The surface that this antibody Fv covers on its target, an alpha/beta hydrolase from Bacillaceae, spans several strands, the adjoining loops and a stretch of helix. It mixes acidic and basic side chains with nonpolar patches. All structures and binding outcomes described here come from computation, and none has been measured.

The target, possibly one domain of a larger protein: MRIEKYKVETPKGTLQYNISGNGKPNIVLINGGSGPIEGWMKILPAISESSSVFSYNRFGVAGSDKPKESQDGFNIVNTLREALTSVGFKPPFLLAGHS

The starting binder: VH: QVQLVQSGAEVKKPGSSVKVSCKASGYTFTSYGIHWVRQAPGQGLEWIGYIRPGYGTTEYNQKFKDKATITADESTNTAYMELSSLRSEDTAVYYCARRYRPLDYWGQGTLVTVSS VL: DIQMTQSPSTLSASVGDRVTITCSASSSLRAIHWYQQKPGKAPKLLIYTTDNLQSGVPARFSGSGSGTEFTLTISSLQPDDFATYYCHQNLAYPGTFGQGTKVEVK

Predicted complex (target, then binder):
Amino acid sequence: MRIEKYKVETPKGTLQYNISGNGKPNIVLINGGSGPIEGWMKILPAISESSSVFSYNRFGVAGSDKPKESQDGFNIVNTLREALTSVGFKPPFLLAGHS
Amino acid sequence: QVQLVQSGAEVKKPGSSVKVSCKASGYTFTSYGIHWVRQAPGQGLEWIGYIRPGYGTTEYNQKFKDKATITADESTNTAYMELSSLRSEDTAVYYCARRYRPLDYWGQGTLVTVSS
Amino acid sequence: DIQMTQSPSTLSASVGDRVTITCSASSSLRAIHWYQQKPGKAPKLLIYTTDNLQSGVPARFSGSGSGTEFTLTISSLQPDDFATYYCHQNLAYPGTFGQGTKVEVK
Repeated sequence: MRIEKYKVETPKGTLQYNISGNGKPNIVLINGGSGPIEGWMKILPAISESSSVFSYNRFGVAGSDKPKESQDGFNIVNTLREALTSVGFKPPFLLAGHS
Repeated sequence: QVQLVQSGAEVKKPGSSVKVSCKASGYTFTSYGIHWVRQAPGQGLEWIGYIRPGYGTTEYNQKFKDKATITADESTNTAYMELSSLRSEDTAVYYCARRYRPLDYWGQGTLVTVSS
Repeated sequence: DIQMTQSPSTLSASVGDRVTITCSASSSLRAIHWYQQKPGKAPKLLIYTTDNLQSGVPARFSGSGSGTEFTLTISSLQPDDFATYYCHQNLAYPGTFGQGTKVEVK
């Protein structure tokens, strides 16, 4: 399976992302630390059959820009919110994480 | 009060080059890409490429890859686009624009006329 | 490249008319933008991310759509609205514009 990646410009840098599916709910996948989008490959086909699924490479991961400021939880959430808004991926969101 | 001010109109001969400037003010220059768009007389809008100041990241429309070179100078908050090997079909108004989601602020445009 | 096709290319209308401009994309898009341009002036942002009105733009302008079909609507055309309108996507490089729709006096 090949995961198509796109780029979104944010005030803090450019991020790589994928959106798969066109259904509801809108699901946002949040990687721990250095995990790339590909870390979701095994589940992405199944969950995108009925939902829209956003996943992204955090700053410093793969094709995303290197961070210019500390990557604390506040900065990570603000950057994610900016990216979601910029690509038209609208709330309500179901959030899913991996450590 | 975001403002993009471009250099003045240019008249050029075929085969020459031109460098258009775009001075930004009213925002943090390195937080947004500066995009370049052209509009030939009576025609629509065509994206050329962009630079992200600070990072230095560029992307070009493949059509303009060998025509345009986009740079930025952070010390003067100015972006530049150089067009090389000018031909008559390069006659157009060239705009710079800031991208924050759409192209939200535009320069006034620079008319480049290439005539033989 | 994602082709953006506007319809109609030219539209004759009178003050007070409801005007609708359509933009079709060659691939599904989650968002597009609309610009107004008057002769000799730079394009001006009207609608961003499909349906958000830019600050300072009159409420008679609205946008809608999803997938491959998007619309710009002017609920009651005013004299200031005679201009050319462009749709735009910048989700994929190269960013691409529709060919424009000229709204002119009937």

Binder residues carry the prefix H: or L: for the heavy or light chain, and target residues carry none. Numbering is sequential along each chain.

At the outset, the heavy chain engages the strand residue E9, the turn that follows it, the loop from D65 to K68 and the helix around E82. The light chain also reaches E9 and covers I19, V87, F89 and K90. Each mutant is made from the current lead and compared with it.

For the L:T49→D mutant, the interface with the target is predicted to bind far worse. The threonine, in CDR-L2, only grazes T85 and G88, and with aspartate no reliable complex emerges. Neither target residue offers a positive charge, so the carboxylate may lose water without gaining a partner.

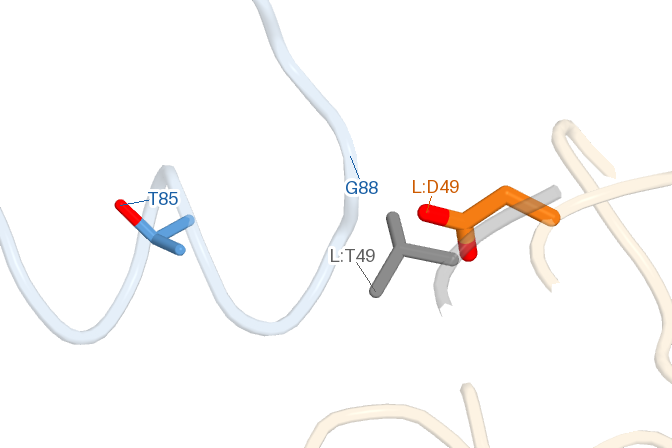
L:T49→D beside T85 and G88, with the old side chain in gray, the new one in orange and target residues in blue. The close-ups each come from a single predicted structure, whose polar contacts are dashed; the description keeps to bonds found in a majority of the models.

With H:R52→I, the binder is expected to hold the target much less tightly. This CDR-H2 arginine hydrogen-bonds to the backbone of T10 and P11, whereas the isoleucine mutant cannot be placed with confidence. A hydrocarbon side chain donates no hydrogen bonds, which probably leaves the turn without its anchor.

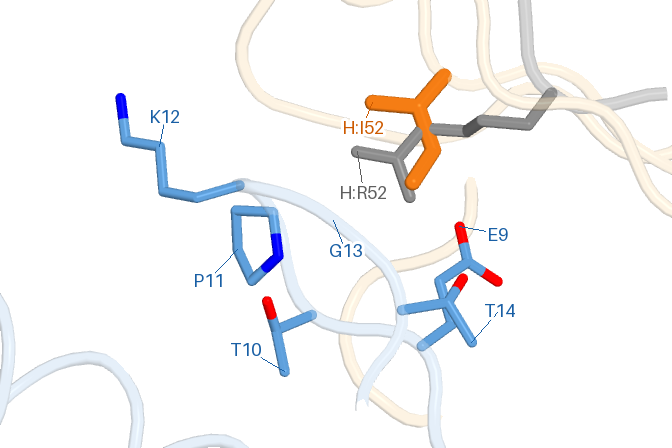
H:R52→I and the target segment from E9 to T14.

The H:E59→K mutant is modelled as a far weaker binder than the current lead. The CDR-H2 glutamate lies at the fringe of K7, and the lysine version has no dependable binding mode. Reversing the charge plausibly turns a mild attraction into repulsion.

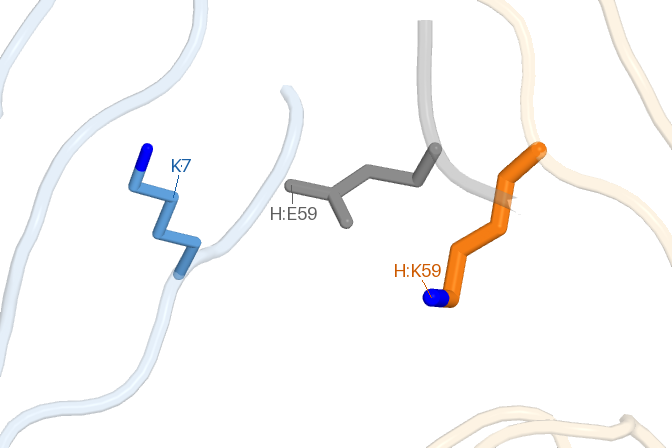
H:E59→K next to K7 of the target.

Introduced into the current lead, H:G33→Q produces a large predicted loss in binding. The CDR-H1 glycine just brushes E9, and glutamine leaves the docking uncertain. Several binder side chains already converge on E9, so there may be no room for another.

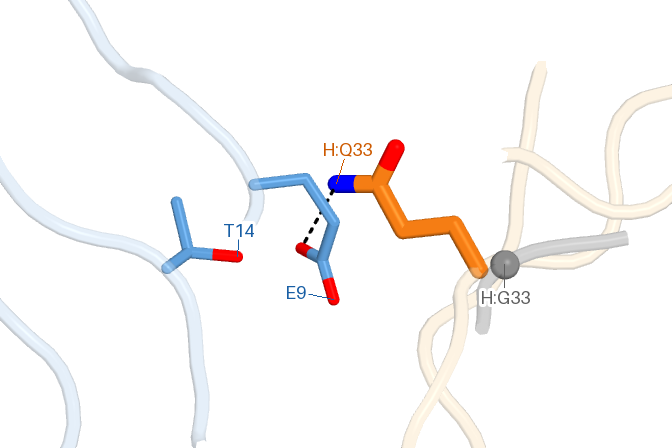
H:G33→Q with target residues E9 and T14.

Should the binder carry H:R99→L, its computed affinity rises. The CDR-H3 arginine both lies against E9 and forms a salt bridge with it. Leucine keeps only the packing, and the hydrogen bond from L:Y93 to E9 also disappears. The contacts alone do not explain the gain, though leucine may be cheaper to bury than arginine, whose ion pair must repay the cost of shedding water. This mutant becomes the current lead.

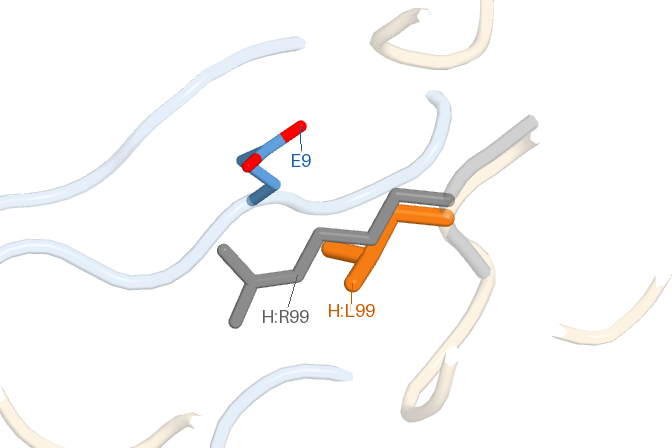
H:R99→L beside E9 of the target.

For the H:R101→Y mutant, predicted binding is about the same. In CDR-H3, arginine forms a salt bridge with E82 and rests against T85 and S86. Tyrosine hydrogen-bonds to E82 and lies along all three residues, so the added packing may offset the lost charge. The lead keeps its arginine.

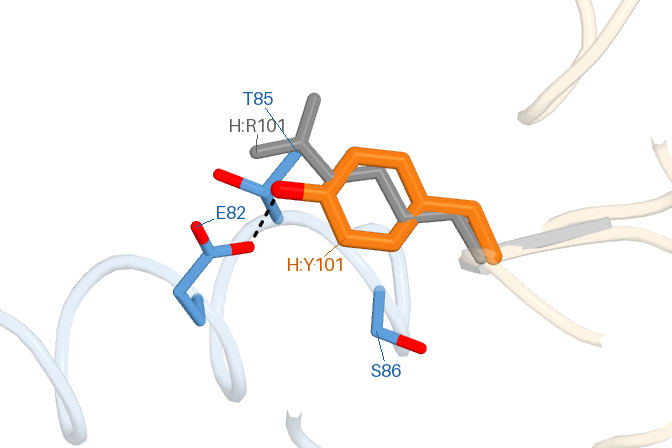
H:R101→Y with the helix residues E82, T85 and S86.

With L:D51→E, the binder appears in the model to grip the target about as tightly. Either acid at this CDR-L2 position forms a salt bridge with K90, whose flexible side chain can presumably accommodate the extra methylene. A hydrogen bond from L:R30 to the G21 backbone is lost at no evident net cost. Aspartate stays.

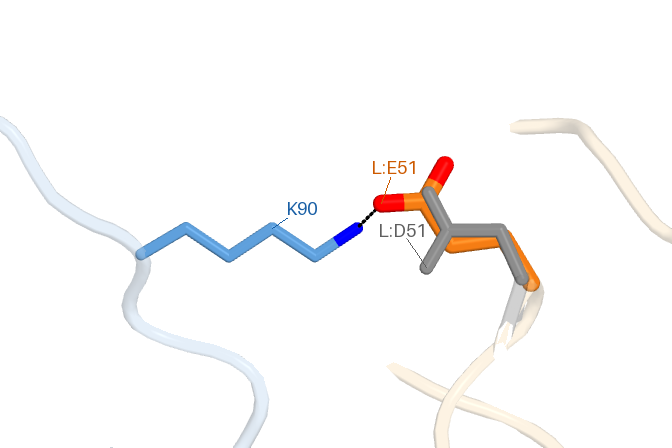
L:D51→E next to K90 of the target.

The H:Y100→R mutant is predicted to be a much weaker binder than the current lead. This CDR-H3 tyrosine contacts both P11 and E82 and hydrogen-bonds to the latter. Arginine could in principle pair with E82, yet no credible complex is found, suggesting that opposite charge cannot replace the fit of the ring.

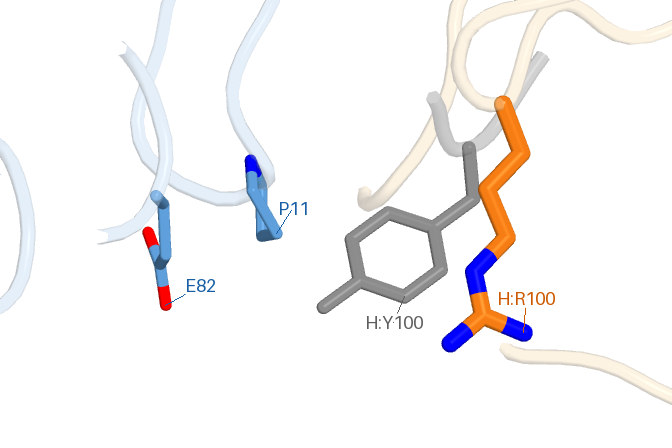
H:Y100→R with target residues P11 and E82.

Placed in the current lead, H:Y100→T brings a steep loss in computed binding. The mutant has no well-defined position on the target. Threonine retains a hydroxyl, but it is probably too short to span P11 and E82 as tyrosine does.

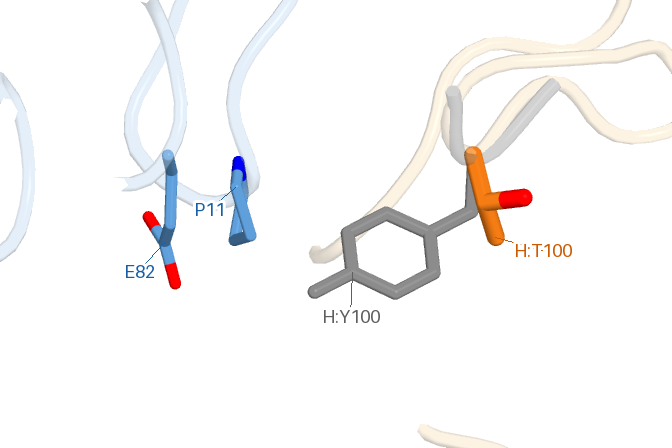
H:Y100→T shown with P11 and E82 of the target.

If the binder carries L:A31→E, its affinity is expected to fall sharply. The CDR-L1 alanine makes only glancing contact with G88, and the glutamate mutant yields no trustworthy arrangement. The end of the target helix is uncharged here, and its backbone carbonyls would likely be poor neighbors for a carboxylate.

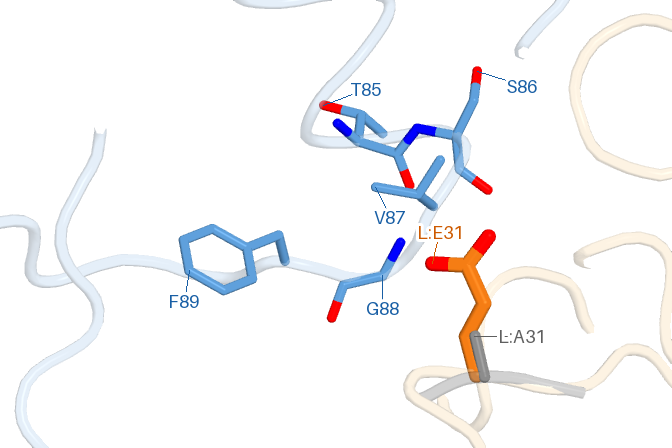
L:A31→E laid onto the earlier design's pose, with target residues T85 to F89.

For the L:L91→G mutant, the modelled interface binds worse. The CDR-L3 leucine sits against V87, while glycine merely skims Y6 and Y17. Packing between H:R52 and G13 and between L:R30 and F89 is lost as well. Removing this hydrophobic contact seems to loosen the fit across both chains.

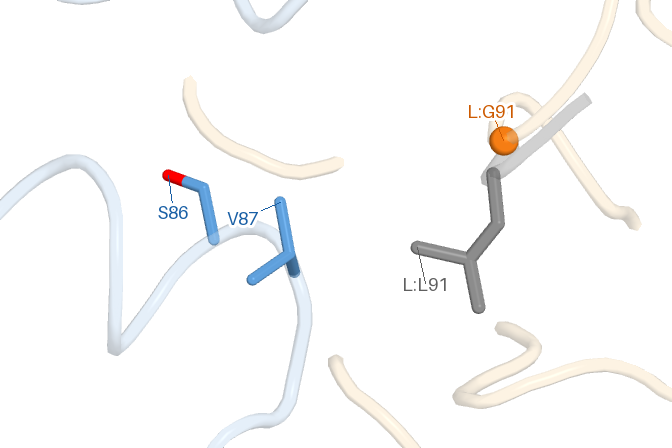
L:L91→G with target residues S86 and V87.

With H:Y100→K, the binder is predicted to attach far less tightly. The tyrosine's contacts with P11 and E82 again give way to an unresolved binding mode. Lysine, arginine and threonine differ in length and charge, but all lack an aromatic ring, which points to that broad, rigid surface as the likely requirement.

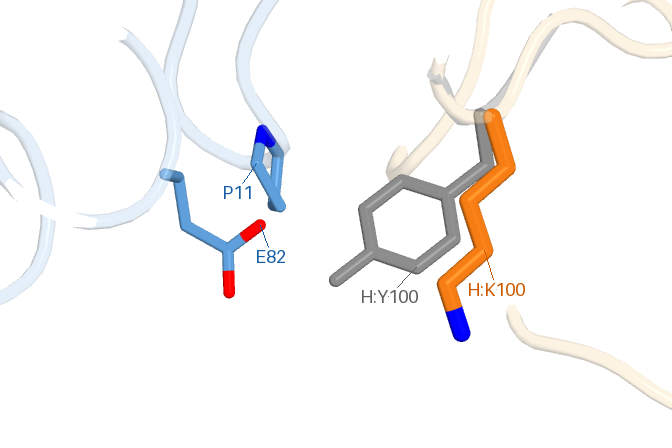
H:Y100→K alongside P11 and E82 of the target.

The L:A31→V mutant is computed to be a stronger binder than the current lead. Where alanine just reaches G88, valine lightly touches S86, V87 and G88, although H:R52 loses its packing against G13 and L:R30 its hydrogen bond to the G21 backbone. Together with the glutamate result, this suggests a site that accepts a little nonpolar bulk but not a long, charged side chain. Valine is carried forward with H:L99.

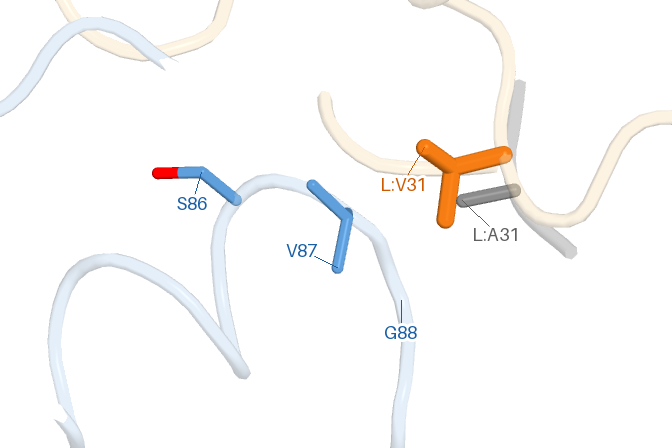
L:A31→V with target residues S86, V87 and G88.

Brought into the current lead, H:Y55→D causes a large drop in predicted binding. The CDR-H2 tyrosine hydrogen-bonds to the backbone of K12 and K66 and nestles against G13, D65 and K68. Aspartate gives up these contacts and sets its negative charge near D65. H:R52 regains contact with G13, but it loses its bond to the P11 backbone and comes close to the positively charged K68. Lost packing and repulsion probably both contribute.

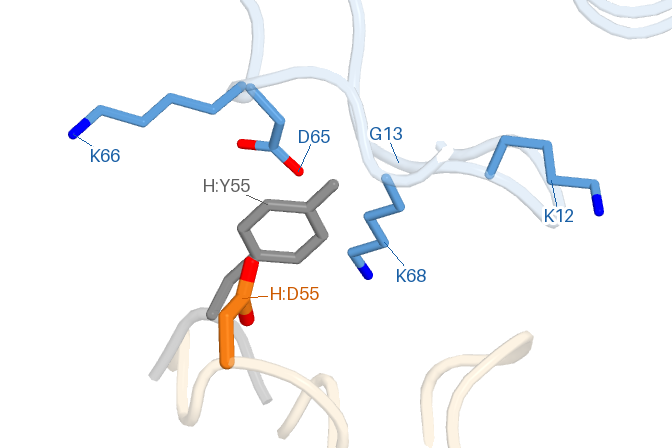
H:Y55→D among target residues K12, G13, D65, K66 and K68.

Should the binder carry H:Y55→W, its predicted affinity goes up. Tryptophan keeps the tyrosine's contacts with G13, D65 and K68 and the hydrogen bond to the K66 backbone. At K12 it exchanges a backbone hydrogen bond for packing. The larger ring likely covers these two loops more fully, the reverse of what aspartate does. This mutation is kept.

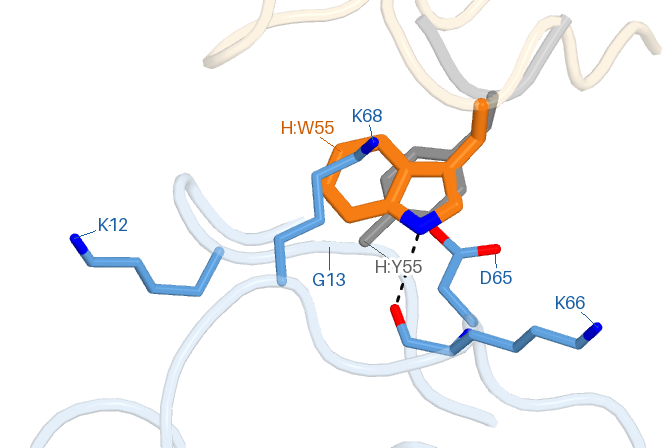
H:Y55→W among target residues K12, G13, D65, K66 and K68.

The best design overall combines H:R99→L, L:A31→V and H:Y55→W, and it is predicted to bind far better than the starting Fv. In its confidently modelled interface, L:V31 joins L:L91 against V87, while L:A92 and L:Y93 rest on Y6 and K7.

Its sequence: VH: QVQLVQSGAEVKKPGSSVKVSCKASGYTFTSYGIHWVRQAPGQGLEWIGYIRPGWGTTEYNQKFKDKATITADESTNTAYMELSSLRSEDTAVYYCARLYRPLDYWGQGTLVTVSS VL: DIQMTQSPSTLSASVGDRVTITCSASSSLRVIHWYQQKPGKAPKLLIYTTDNLQSGVPARFSGSGSGTEFTLTISSLQPDDFATYYCHQNLAYPGTFGQGTKVEVK

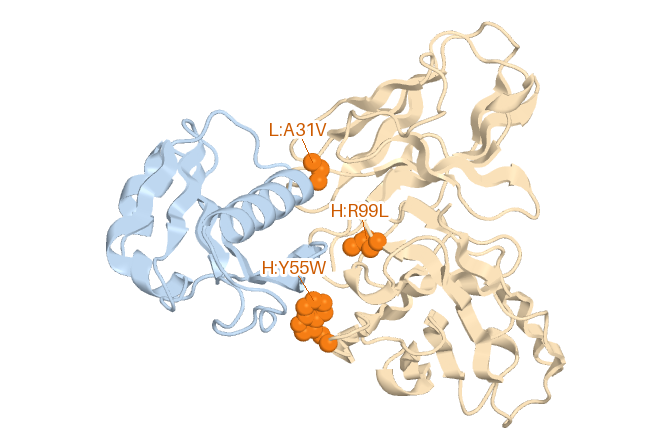
The final complex, with the target in pale blue, the binder in pale orange and the side chains that differ from the start as orange spheres.

Against this target, the predictions favor an interface carried by two aromatic residues and a backbone anchor. Tyrosine at H:100 spans P11 and E82, a large ring at H:55, preferably tryptophan, covers the K12 and D65 loops, and arginine at H:52 holds the backbone of T10 and P11. Beside E9, which keeps a hydrogen bond from H:H35 and packing from H:Y50, they favor leucine over arginine at H:99 and glycine over glutamine at H:33. The patch around V87 suits nonpolar side chains, valine at L:31 and leucine at L:91. There is more latitude at H:101, where arginine or tyrosine can engage E82, and at L:51, where either acid pairs with K90.

The same predictions argue against acids at L:31, L:49 and H:55, and against lysine at H:59, near K7. They also disfavor removing the ring at H:100, the hydrogen-bond donor at H:52 or the hydrophobic bulk at L:91.